User: The target is a DUF2513 domain-containing protein from Pseudomonas.

Target sequence: MQRRKELALRILVLIEDMDRGSGVDERNVSNNIGGSPAAFEVDIHYHLGLLASGGFLRVEMQPSTSVSIYHMTWAGHDLLDKLVKEVQ

Starting antibody Fv, numbered sequentially along each chain: VH: QVQLVQSGAEVKKPGASVKVSCKASGYTFTDYYMHWVRQAPGQGLEWMGYINPKSGDTKYHQNFKDRVTMTRDTSISTAYMELSRLRSDDTAVYYCARDKDRDKPTGIFAYWGQGTTVTVSS VL: DIVMSQSPSSLSASVGDRVTITCKSSQSLAGNLDGINLLAWYQQKPGKSPKLLIYWAWIRFSGVPDRFSGSGSGTDFTLTISSLQPEDFATYYCQQVKDGATFGQGTKLEIK

The two are predicted to dock like this:
Amino acid sequence: MQRRKELALRILVLIEDMDRGSGVDERNVSNNIGGSPAAFEVDIHYHLGLLASGGFLRVEMQPSTSVSIYHMTWAGHDLLDKLVKEVQ
Amino acid sequence: QVQLVQSGAEVKKPGASVKVSCKASGYTFTDYYMHWVRQAPGQGLEWMGYINPKSGDTKYHQNFKDRVTMTRDTSISTAYMELSRLRSDDTAVYYCARDKDRDKPTGIFAYWGQGTTVTVSS
Amino acid sequence: DIVMSQSPSSLSASVGDRVTITCKSSQSLAGNLDGINLLAWYQQKPGKSPKLLIYWAWIRFSGVPDRFSGSGSGTDFTLTISSLQPEDFATYYCQQVKDGATFGQGTKLEIK
Repeated sequence: MQRRKELALRILVLIEDMDRGSGVDERNVSNNIGGSPAAFEVDIHYHLGLLASGGFLRVEMQPSTSVSIYHMTWAGHDLLDKLVKEVQ
Repeated sequence: QVQLVQSGAEVKKPGASVKVSCKASGYTFTDYYMHWVRQAPGQGLEWMGYINPKSGDTKYHQNFKDRVTMTRDTSISTAYMELSRLRSDDTAVYYCARDKDRDKPTGIFAYWGQGTTVTVSS
Repeated sequence: DIVMSQSPSSLSASVGDRVTITCKSSQSLAGNLDGINLLAWYQQKPGKSPKLLIYWAWIRFSGVPDRFSGSGSGTDFTLTISSLQPEDFATYYCQQVKDGATFGQGTKLEIK
């Protein structure tokens, strides 16, 4: 599996837009990432793992459902800002 | 909540000038480029240019560069667009529109003013 | 300038229909970051200002319903509305942002 900056950008944008204080469920990321023929559920899960291990996302397990919930970190916002500047 | 409120409708004669204002609220005014876009009756959208409210730097589309002046007053979070030597084909709705991204003129217009109708007739 | 062409110029559809609108550019809209294309979609209702729907070809702007989606790359792009609602009858514009900001001529979506 190779790291893709475009998928990292898409994930971070979605999490910033969707988080209302309670974090973002991985299924909501997968369901809303759309648009790109290169976007696959396996690749999304892999990139969520990369972003979390890199400190750009914080992961918590929701006890009632065992669903992973993702929260943007300060470093995650910094990475998003950097990637946005690289787009144009 | 981001809000852009524009000045009221104007009726002008050919050869006159018009100055449209756009008052911003709900965000840090100097952090985002402000664009101006117009729409003639029954026509599509035409980008006119932008201003960086932090520096005052501007970029104008070639079609307007000799007649348009974009300014701002950071003390009241207001951008201005002045179009001179008006002609009948300048009749349009004029919009201010805020760029999506901080400190970069992406040209993606996340928030729009309500529009200002400018009518140029003899 | 990069020329933007939309098709169709107008179409009629019923509530619940799936609708596609296409946009073609005279030059590639690929951005500096691989997989990102510098295209946006707007919705405009009569007497109202445009509203941003989609940017970078596929990212839904905040608050845009998930029935709106964007796709495509290079010179060919599509806006899809998966199940039309009464409030979706409007004119839709694509916009390139690679070099300046140039809009398509619009697609008017009317109730059948």

All structures and binding changes here are model predictions, not laboratory measurements.

What does light p.Asn32Lys, in CDR-L1, do in the first trial?

Advisor: It leaves the design about as likely to bind, by the model. Light Asn32 makes a backbone-to-backbone hydrogen bond with target Val87, which lysine keeps while also resting against target Gln88. The added contact brings no clear benefit, so the starting design remains the incumbent.

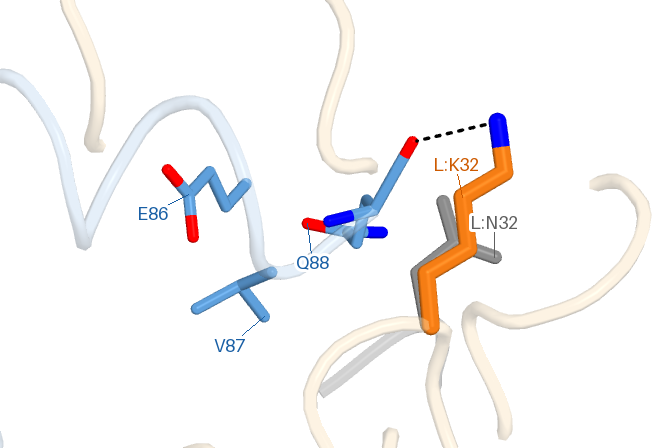
Light p.Asn32Lys is shown with the old side chain in gray, the new one in orange, and target Glu86, Val87 and Gln88 in blue. The close-ups each come from a single predicted structure, whose polar contacts are dashed; the text counts only contacts that most of the models share.

User: What about light p.Asn32Arg?

Advisor: Predicted binding is again essentially unchanged. Arginine keeps the bond to target Val87, lies against target Gln88 and hydrogen-bonds to its backbone, while heavy Lys104 gains contact with target Lys85. A long, positive side chain seems tolerated here, but the swap is not kept.

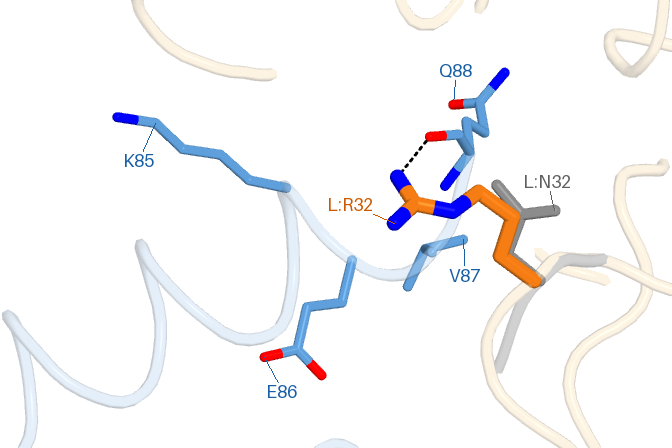
Light p.Asn32Arg is shown with target Lys85, Glu86, Val87 and Gln88.

User: How does light p.Trp58Asp, in CDR-L2, fare?

Advisor: The model finds it more likely to bind, and it becomes the incumbent. Tryptophan leans on target Arg10, a helix residue, whereas aspartate forms a salt bridge with it and touches target Gly34 in a nearby loop. Pairing opposite charges plausibly explains the gain.

CDR-H3 contacts change too. Heavy Lys100 gains a salt bridge to target Asp17, and heavy Lys104 trades its hydrogen bond to the target Lys85 backbone for contact with target Val84. Heavy Asp101 comes close to target Glu16, which is also negative.

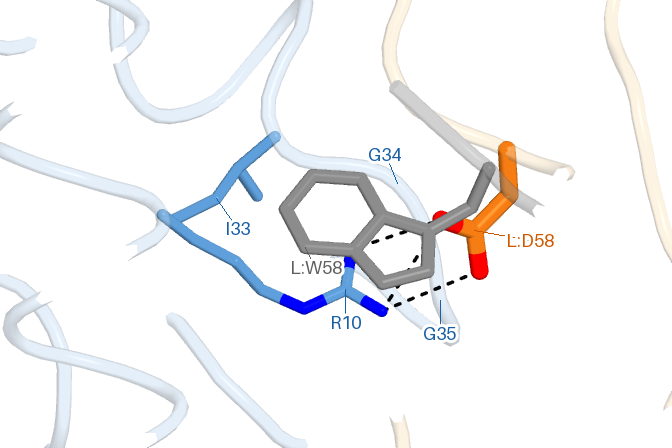
Light p.Trp58Asp is shown with target Arg10, Ile33, Gly34 and Gly35.

User: And heavy p.Lys104Thr, in CDR-H3?

Advisor: Binding is predicted to be more likely, so this swap is carried forward. Lysine lies against target Val84 and Lys85. Threonine keeps the valine contact and hydrogen-bonds to that lysine, which may suit a short, neutral partner better than another positive charge.

Elsewhere, the heavy Asp103 backbone bonds to target Lys85, and light Asn32 to the target Gln88 backbone. Light Leu38 and Phe61 lose touch with target Gln88 and Asp17, respectively.

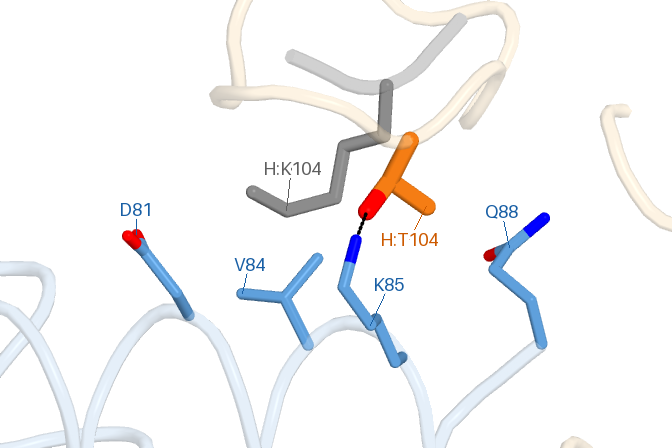
Heavy p.Lys104Thr is shown with target Asp81, Val84, Lys85 and Gln88.

User: What happens with light p.Ile36Trp, in CDR-L1?

Advisor: This variant is less likely to bind than the incumbent, by the model, and is dropped. Isoleucine nestles against target Glu6, Leu9 and Val87. Tryptophan retains these and reaches target Arg10, but light Trp56 loses its contacts with target Leu9 and Val87. The larger ring probably crowds its neighbor off that hydrophobic patch.

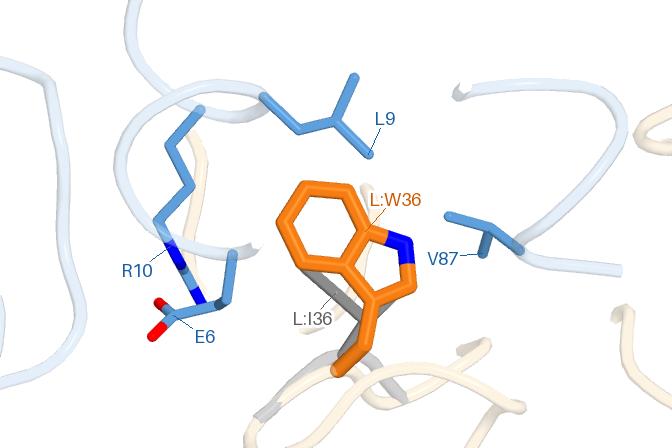
Light p.Ile36Trp is shown with target Glu6, Leu9, Arg10 and Val87.

User: What does light p.Leu33Asn do in the same loop?

Advisor: It makes binding less likely in the model, so leucine stays. Leucine covers target Lys5, Glu6, Leu9 and Val87, of which asparagine holds only Glu6 and Val87. A polar amide is probably a poorer match for this partly nonpolar surface.

Light Trp56 also loses target Val87, and light Asp58 loses a hydrogen bond to the target Gly35 backbone. New contacts from light Asn32 and Phe61 apparently do not compensate.

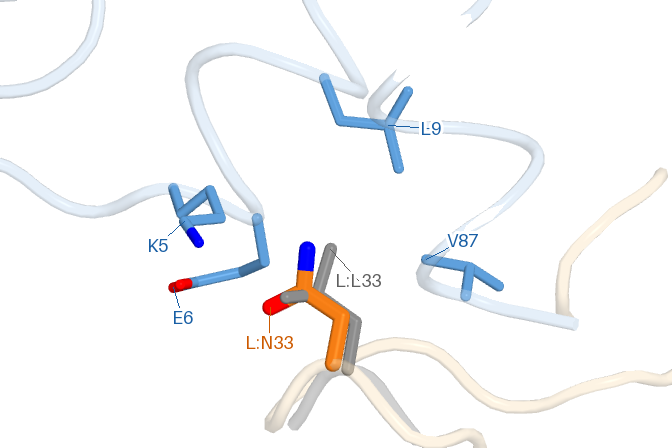
Light p.Leu33Asn is shown with target Lys5, Glu6, Leu9 and Val87.

User: How does the trial of light p.Asn32Glu turn out?

Advisor: The design becomes far less likely to bind, by the model, and is set aside. In the incumbent, light Asn32 hydrogen-bonds to the backbones of target Val87 and Gln88. The glutamate variant cannot be placed reliably, so its contacts are unknown. Since lysine and arginine are tolerated in the starting design, the trouble may be negative charge near target Glu86 and the end of the target chain.

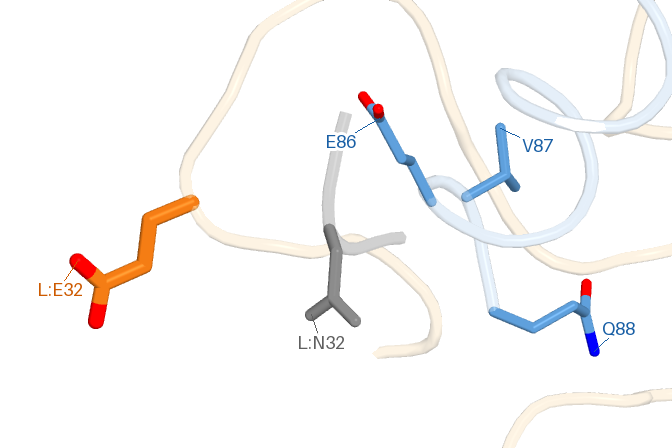
Light p.Asn32Glu is laid onto the earlier design's pose, with target Glu86, Val87 and Gln88.

User: And light p.Gly35Ala, also in CDR-L1?

Advisor: The predicted likelihood of binding falls, and the incumbent stands. Glycine's backbone hydrogen-bonds to target Arg10. Alanine preserves that bond and adds contact with target Glu6, so the contacts do not explain the decline.

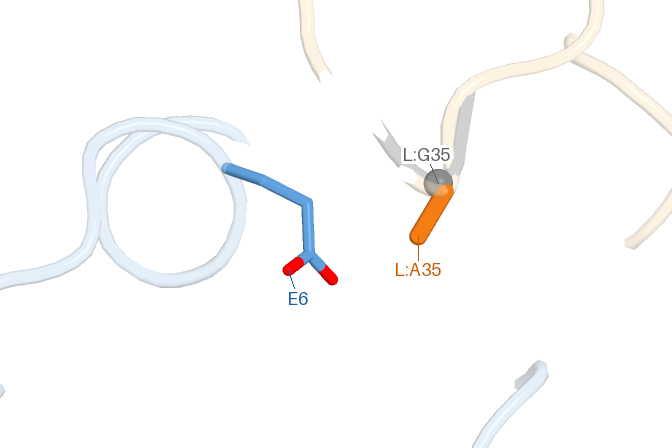
Light p.Gly35Ala is shown with target Glu6.

User: What comes of light p.Asp58Ile?

Advisor: The model rates it less likely to bind, so aspartate is retained. The salt bridge to target Arg10 and the hydrogen bond to the target Gly35 backbone vanish, and isoleucine only grazes target Arg10, Ile33 and Gly34. Light Gly35 loses its own bond to that arginine. With both tryptophan and isoleucine trailing aspartate, this position appears to favor negative charge over hydrophobic bulk.

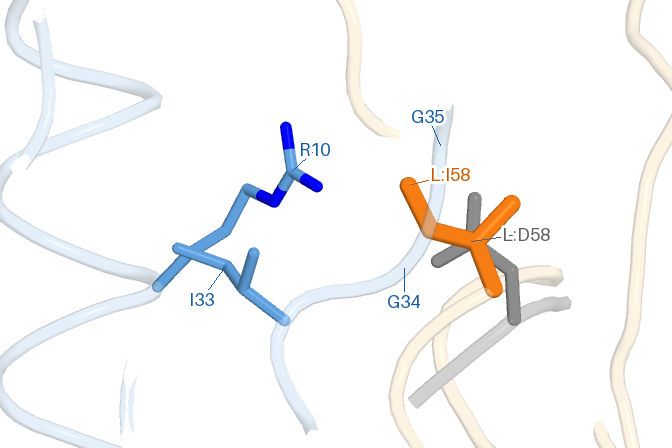
Light p.Asp58Ile is shown with target Arg10, Ile33, Gly34 and Gly35.

User: What about heavy p.Pro105Val, in CDR-H3?

Advisor: It is about as likely to bind in the prediction, and is not adopted. Proline and valine each just brush target Gln88, which may be why the choice matters little. Nearby, heavy Asp103 and Thr104 lose their hydrogen bonds to target Lys85, and the threonine rests on that lysine instead of target Val84, with no evident net cost.

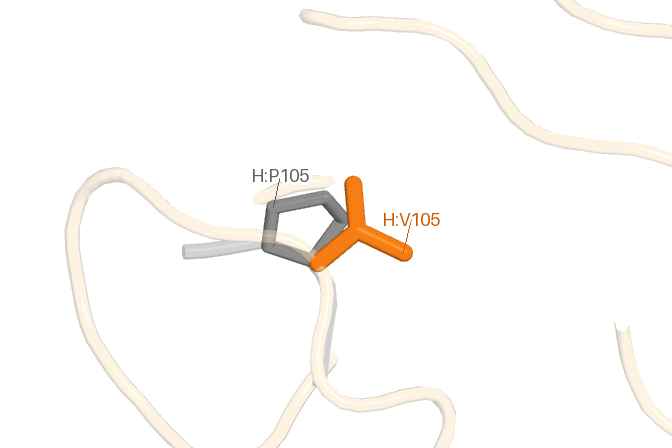
Heavy p.Pro105Val is shown with no target residue close enough to be drawn.

User: How does light p.Leu33Ile compare with the incumbent?

Advisor: It is more likely to bind, by the model, and takes over as incumbent. Isoleucine keeps the contacts with target Lys5, Glu6 and Val87 while exchanging target Leu9 for Glu86. Light Asn32 also settles against target Val87, and heavy Thr104 against target Lys85. The two side chains are alike in size and hydrophobicity, so branching nearer the backbone may simply fit better.

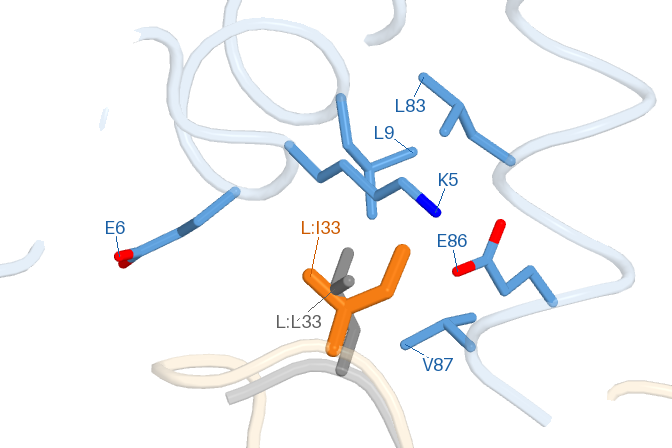
Light p.Leu33Ile is shown with target Lys5, Glu6, Leu9, Leu83, Glu86 and Val87.

User: And light p.Ile59Met, in CDR-L2?

Advisor: The model sees no real change in the likelihood of binding, and isoleucine stays. It only skims target Arg10, Val13, Leu14, Asn32 and Ile33, whereas the longer methionine makes firmer contact with target Arg10 and Leu14. However, light Trp56 loses target Val87, perhaps cancelling the gain.

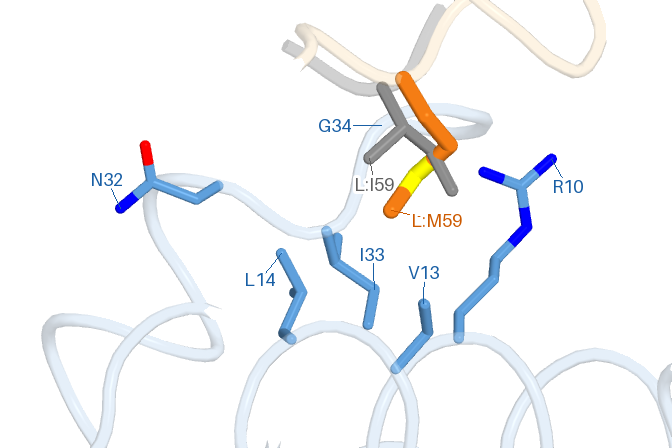
Light p.Ile59Met is shown with target Arg10, Val13, Leu14, Asn32, Ile33 and Gly34.

User: What does heavy p.Thr106Ser do in CDR-H3?

Advisor: Predicted binding holds level, so the incumbent is unchanged. Threonine rests against target Gln88, while the smaller serine bonds to it through the backbone, and light Leu38 regains contact with it. Heavy Asp101 no longer sits close to target Glu16, but heavy Asp103 loses its bond to target Lys85 and heavy Thr104 leaves target Val84. These shifts may balance out.

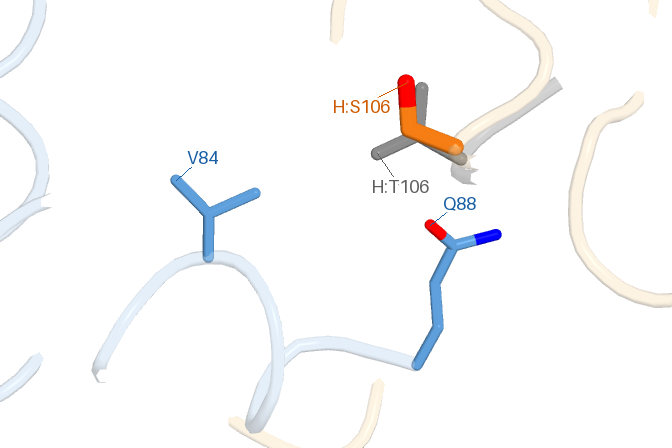
Heavy p.Thr106Ser is shown with target Val84 and Gln88.

User: What happens with light p.Ile33Trp?

Advisor: Binding becomes far less likely according to the model, and the swap is discarded. Isoleucine sits among target Lys5, Glu6, Glu86 and Val87, but tryptophan yields no dependable arrangement of the complex. Its double ring is presumably too large for a site that accepts leucine and isoleucine.

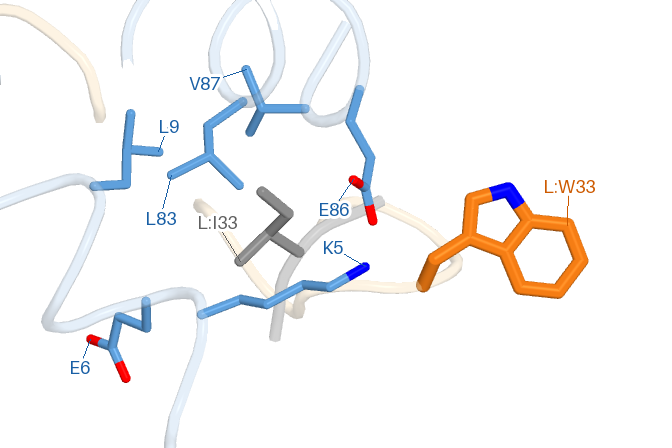
Light p.Ile33Trp is laid onto the earlier design's pose, with target Lys5, Glu6, Leu9, Leu83, Glu86 and Val87.

User: How does light p.Gly35Asn fare?

Advisor: By the model, it is about as likely to bind, and glycine remains. Asparagine keeps the backbone bond to target Arg10, and both touches and hydrogen-bonds to target Glu6. That polar bond might offset a cost of adding a side chain here, something alanine's methyl cannot do.

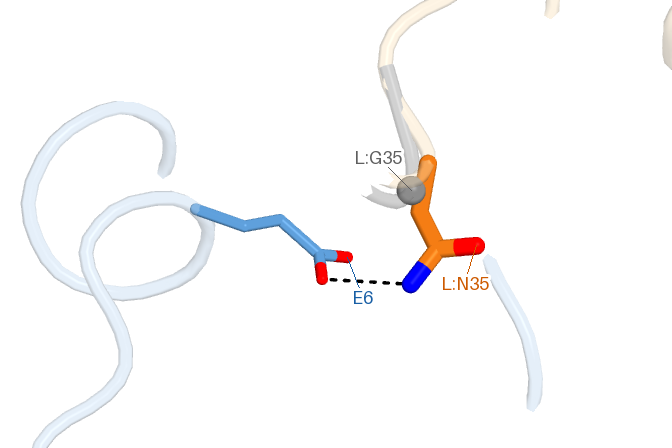
Light p.Gly35Asn is shown with target Glu6.

User: And heavy p.Asp101Phe, in CDR-H3?

Advisor: This design is predicted to be more likely to bind and becomes the incumbent. Aspartate touches target Val84 but holds a negative charge near target Glu16. Phenylalanine removes that charge and spans target Val13 and Val84. Both reduced repulsion and better hydrophobic coverage could contribute, and this trial does not separate them.

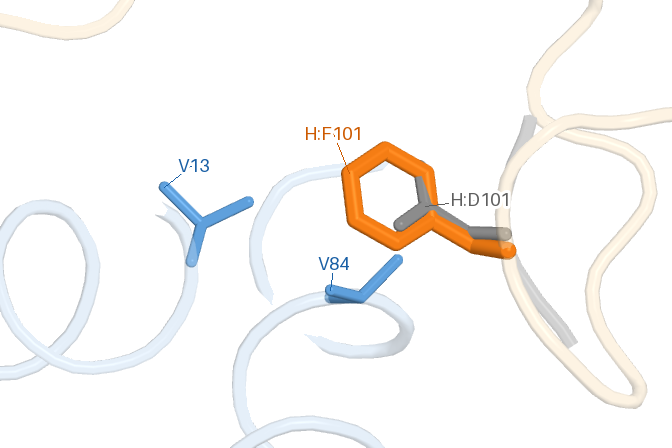
Heavy p.Asp101Phe is shown with target Val13 and Val84.

User: Which design is best overall?

Advisor: It is the one combining light p.Leu33Ile and p.Trp58Asp with heavy p.Asp101Phe and p.Lys104Thr. The model finds it far more likely to bind than the start and is confident in its interface.

Its sequence is: VH: QVQLVQSGAEVKKPGASVKVSCKASGYTFTDYYMHWVRQAPGQGLEWMGYINPKSGDTKYHQNFKDRVTMTRDTSISTAYMELSRLRSDDTAVYYCARDKFRDTPTGIFAYWGQGTTVTVSS VL: DIVMSQSPSSLSASVGDRVTITCKSSQSLAGNIDGINLLAWYQQKPGKSPKLLIYWADIRFSGVPDRFSGSGSGTDFTLTISSLQPEDFATYYCQQVKDGATFGQGTKLEIK

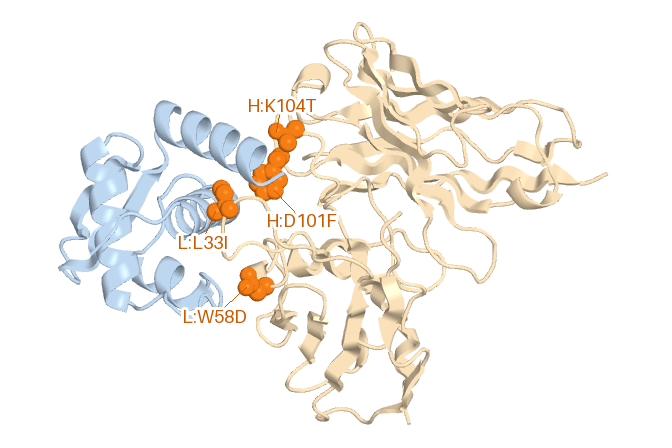
The whole final complex is shown with the target in pale blue, the binder in pale orange and the side chains that differ from the start as orange spheres.

User: What does this target want from a binder?

Advisor: The predictions favor well-fitted hydrophobic side chains against its helices. Light Ile33, Ile36 and Trp56, with heavy Phe101, together cover target Leu9, Val13, Leu83, Val84 and Val87.

Around that patch they favor complementary polar groups, especially aspartate at light 58 for target Arg10 and a small hydrogen-bonding residue at heavy 104 for target Lys85. Heavy Lys100, Arg102 and Asp103 form modelled salt bridges with target Asp17, Asp81 and Lys85, respectively, though no swap tests them. Light Asn32 and Val97 hold the end of the target chain through hydrogen bonds.

The predictions argue against tryptophan at light 33 or 36, asparagine at light 33, alanine at light 35 and hydrophobic residues at light 58. They also disfavor charges that would sit near their own kind on the target: acids at light 32 or heavy 101, and lysine at heavy 104.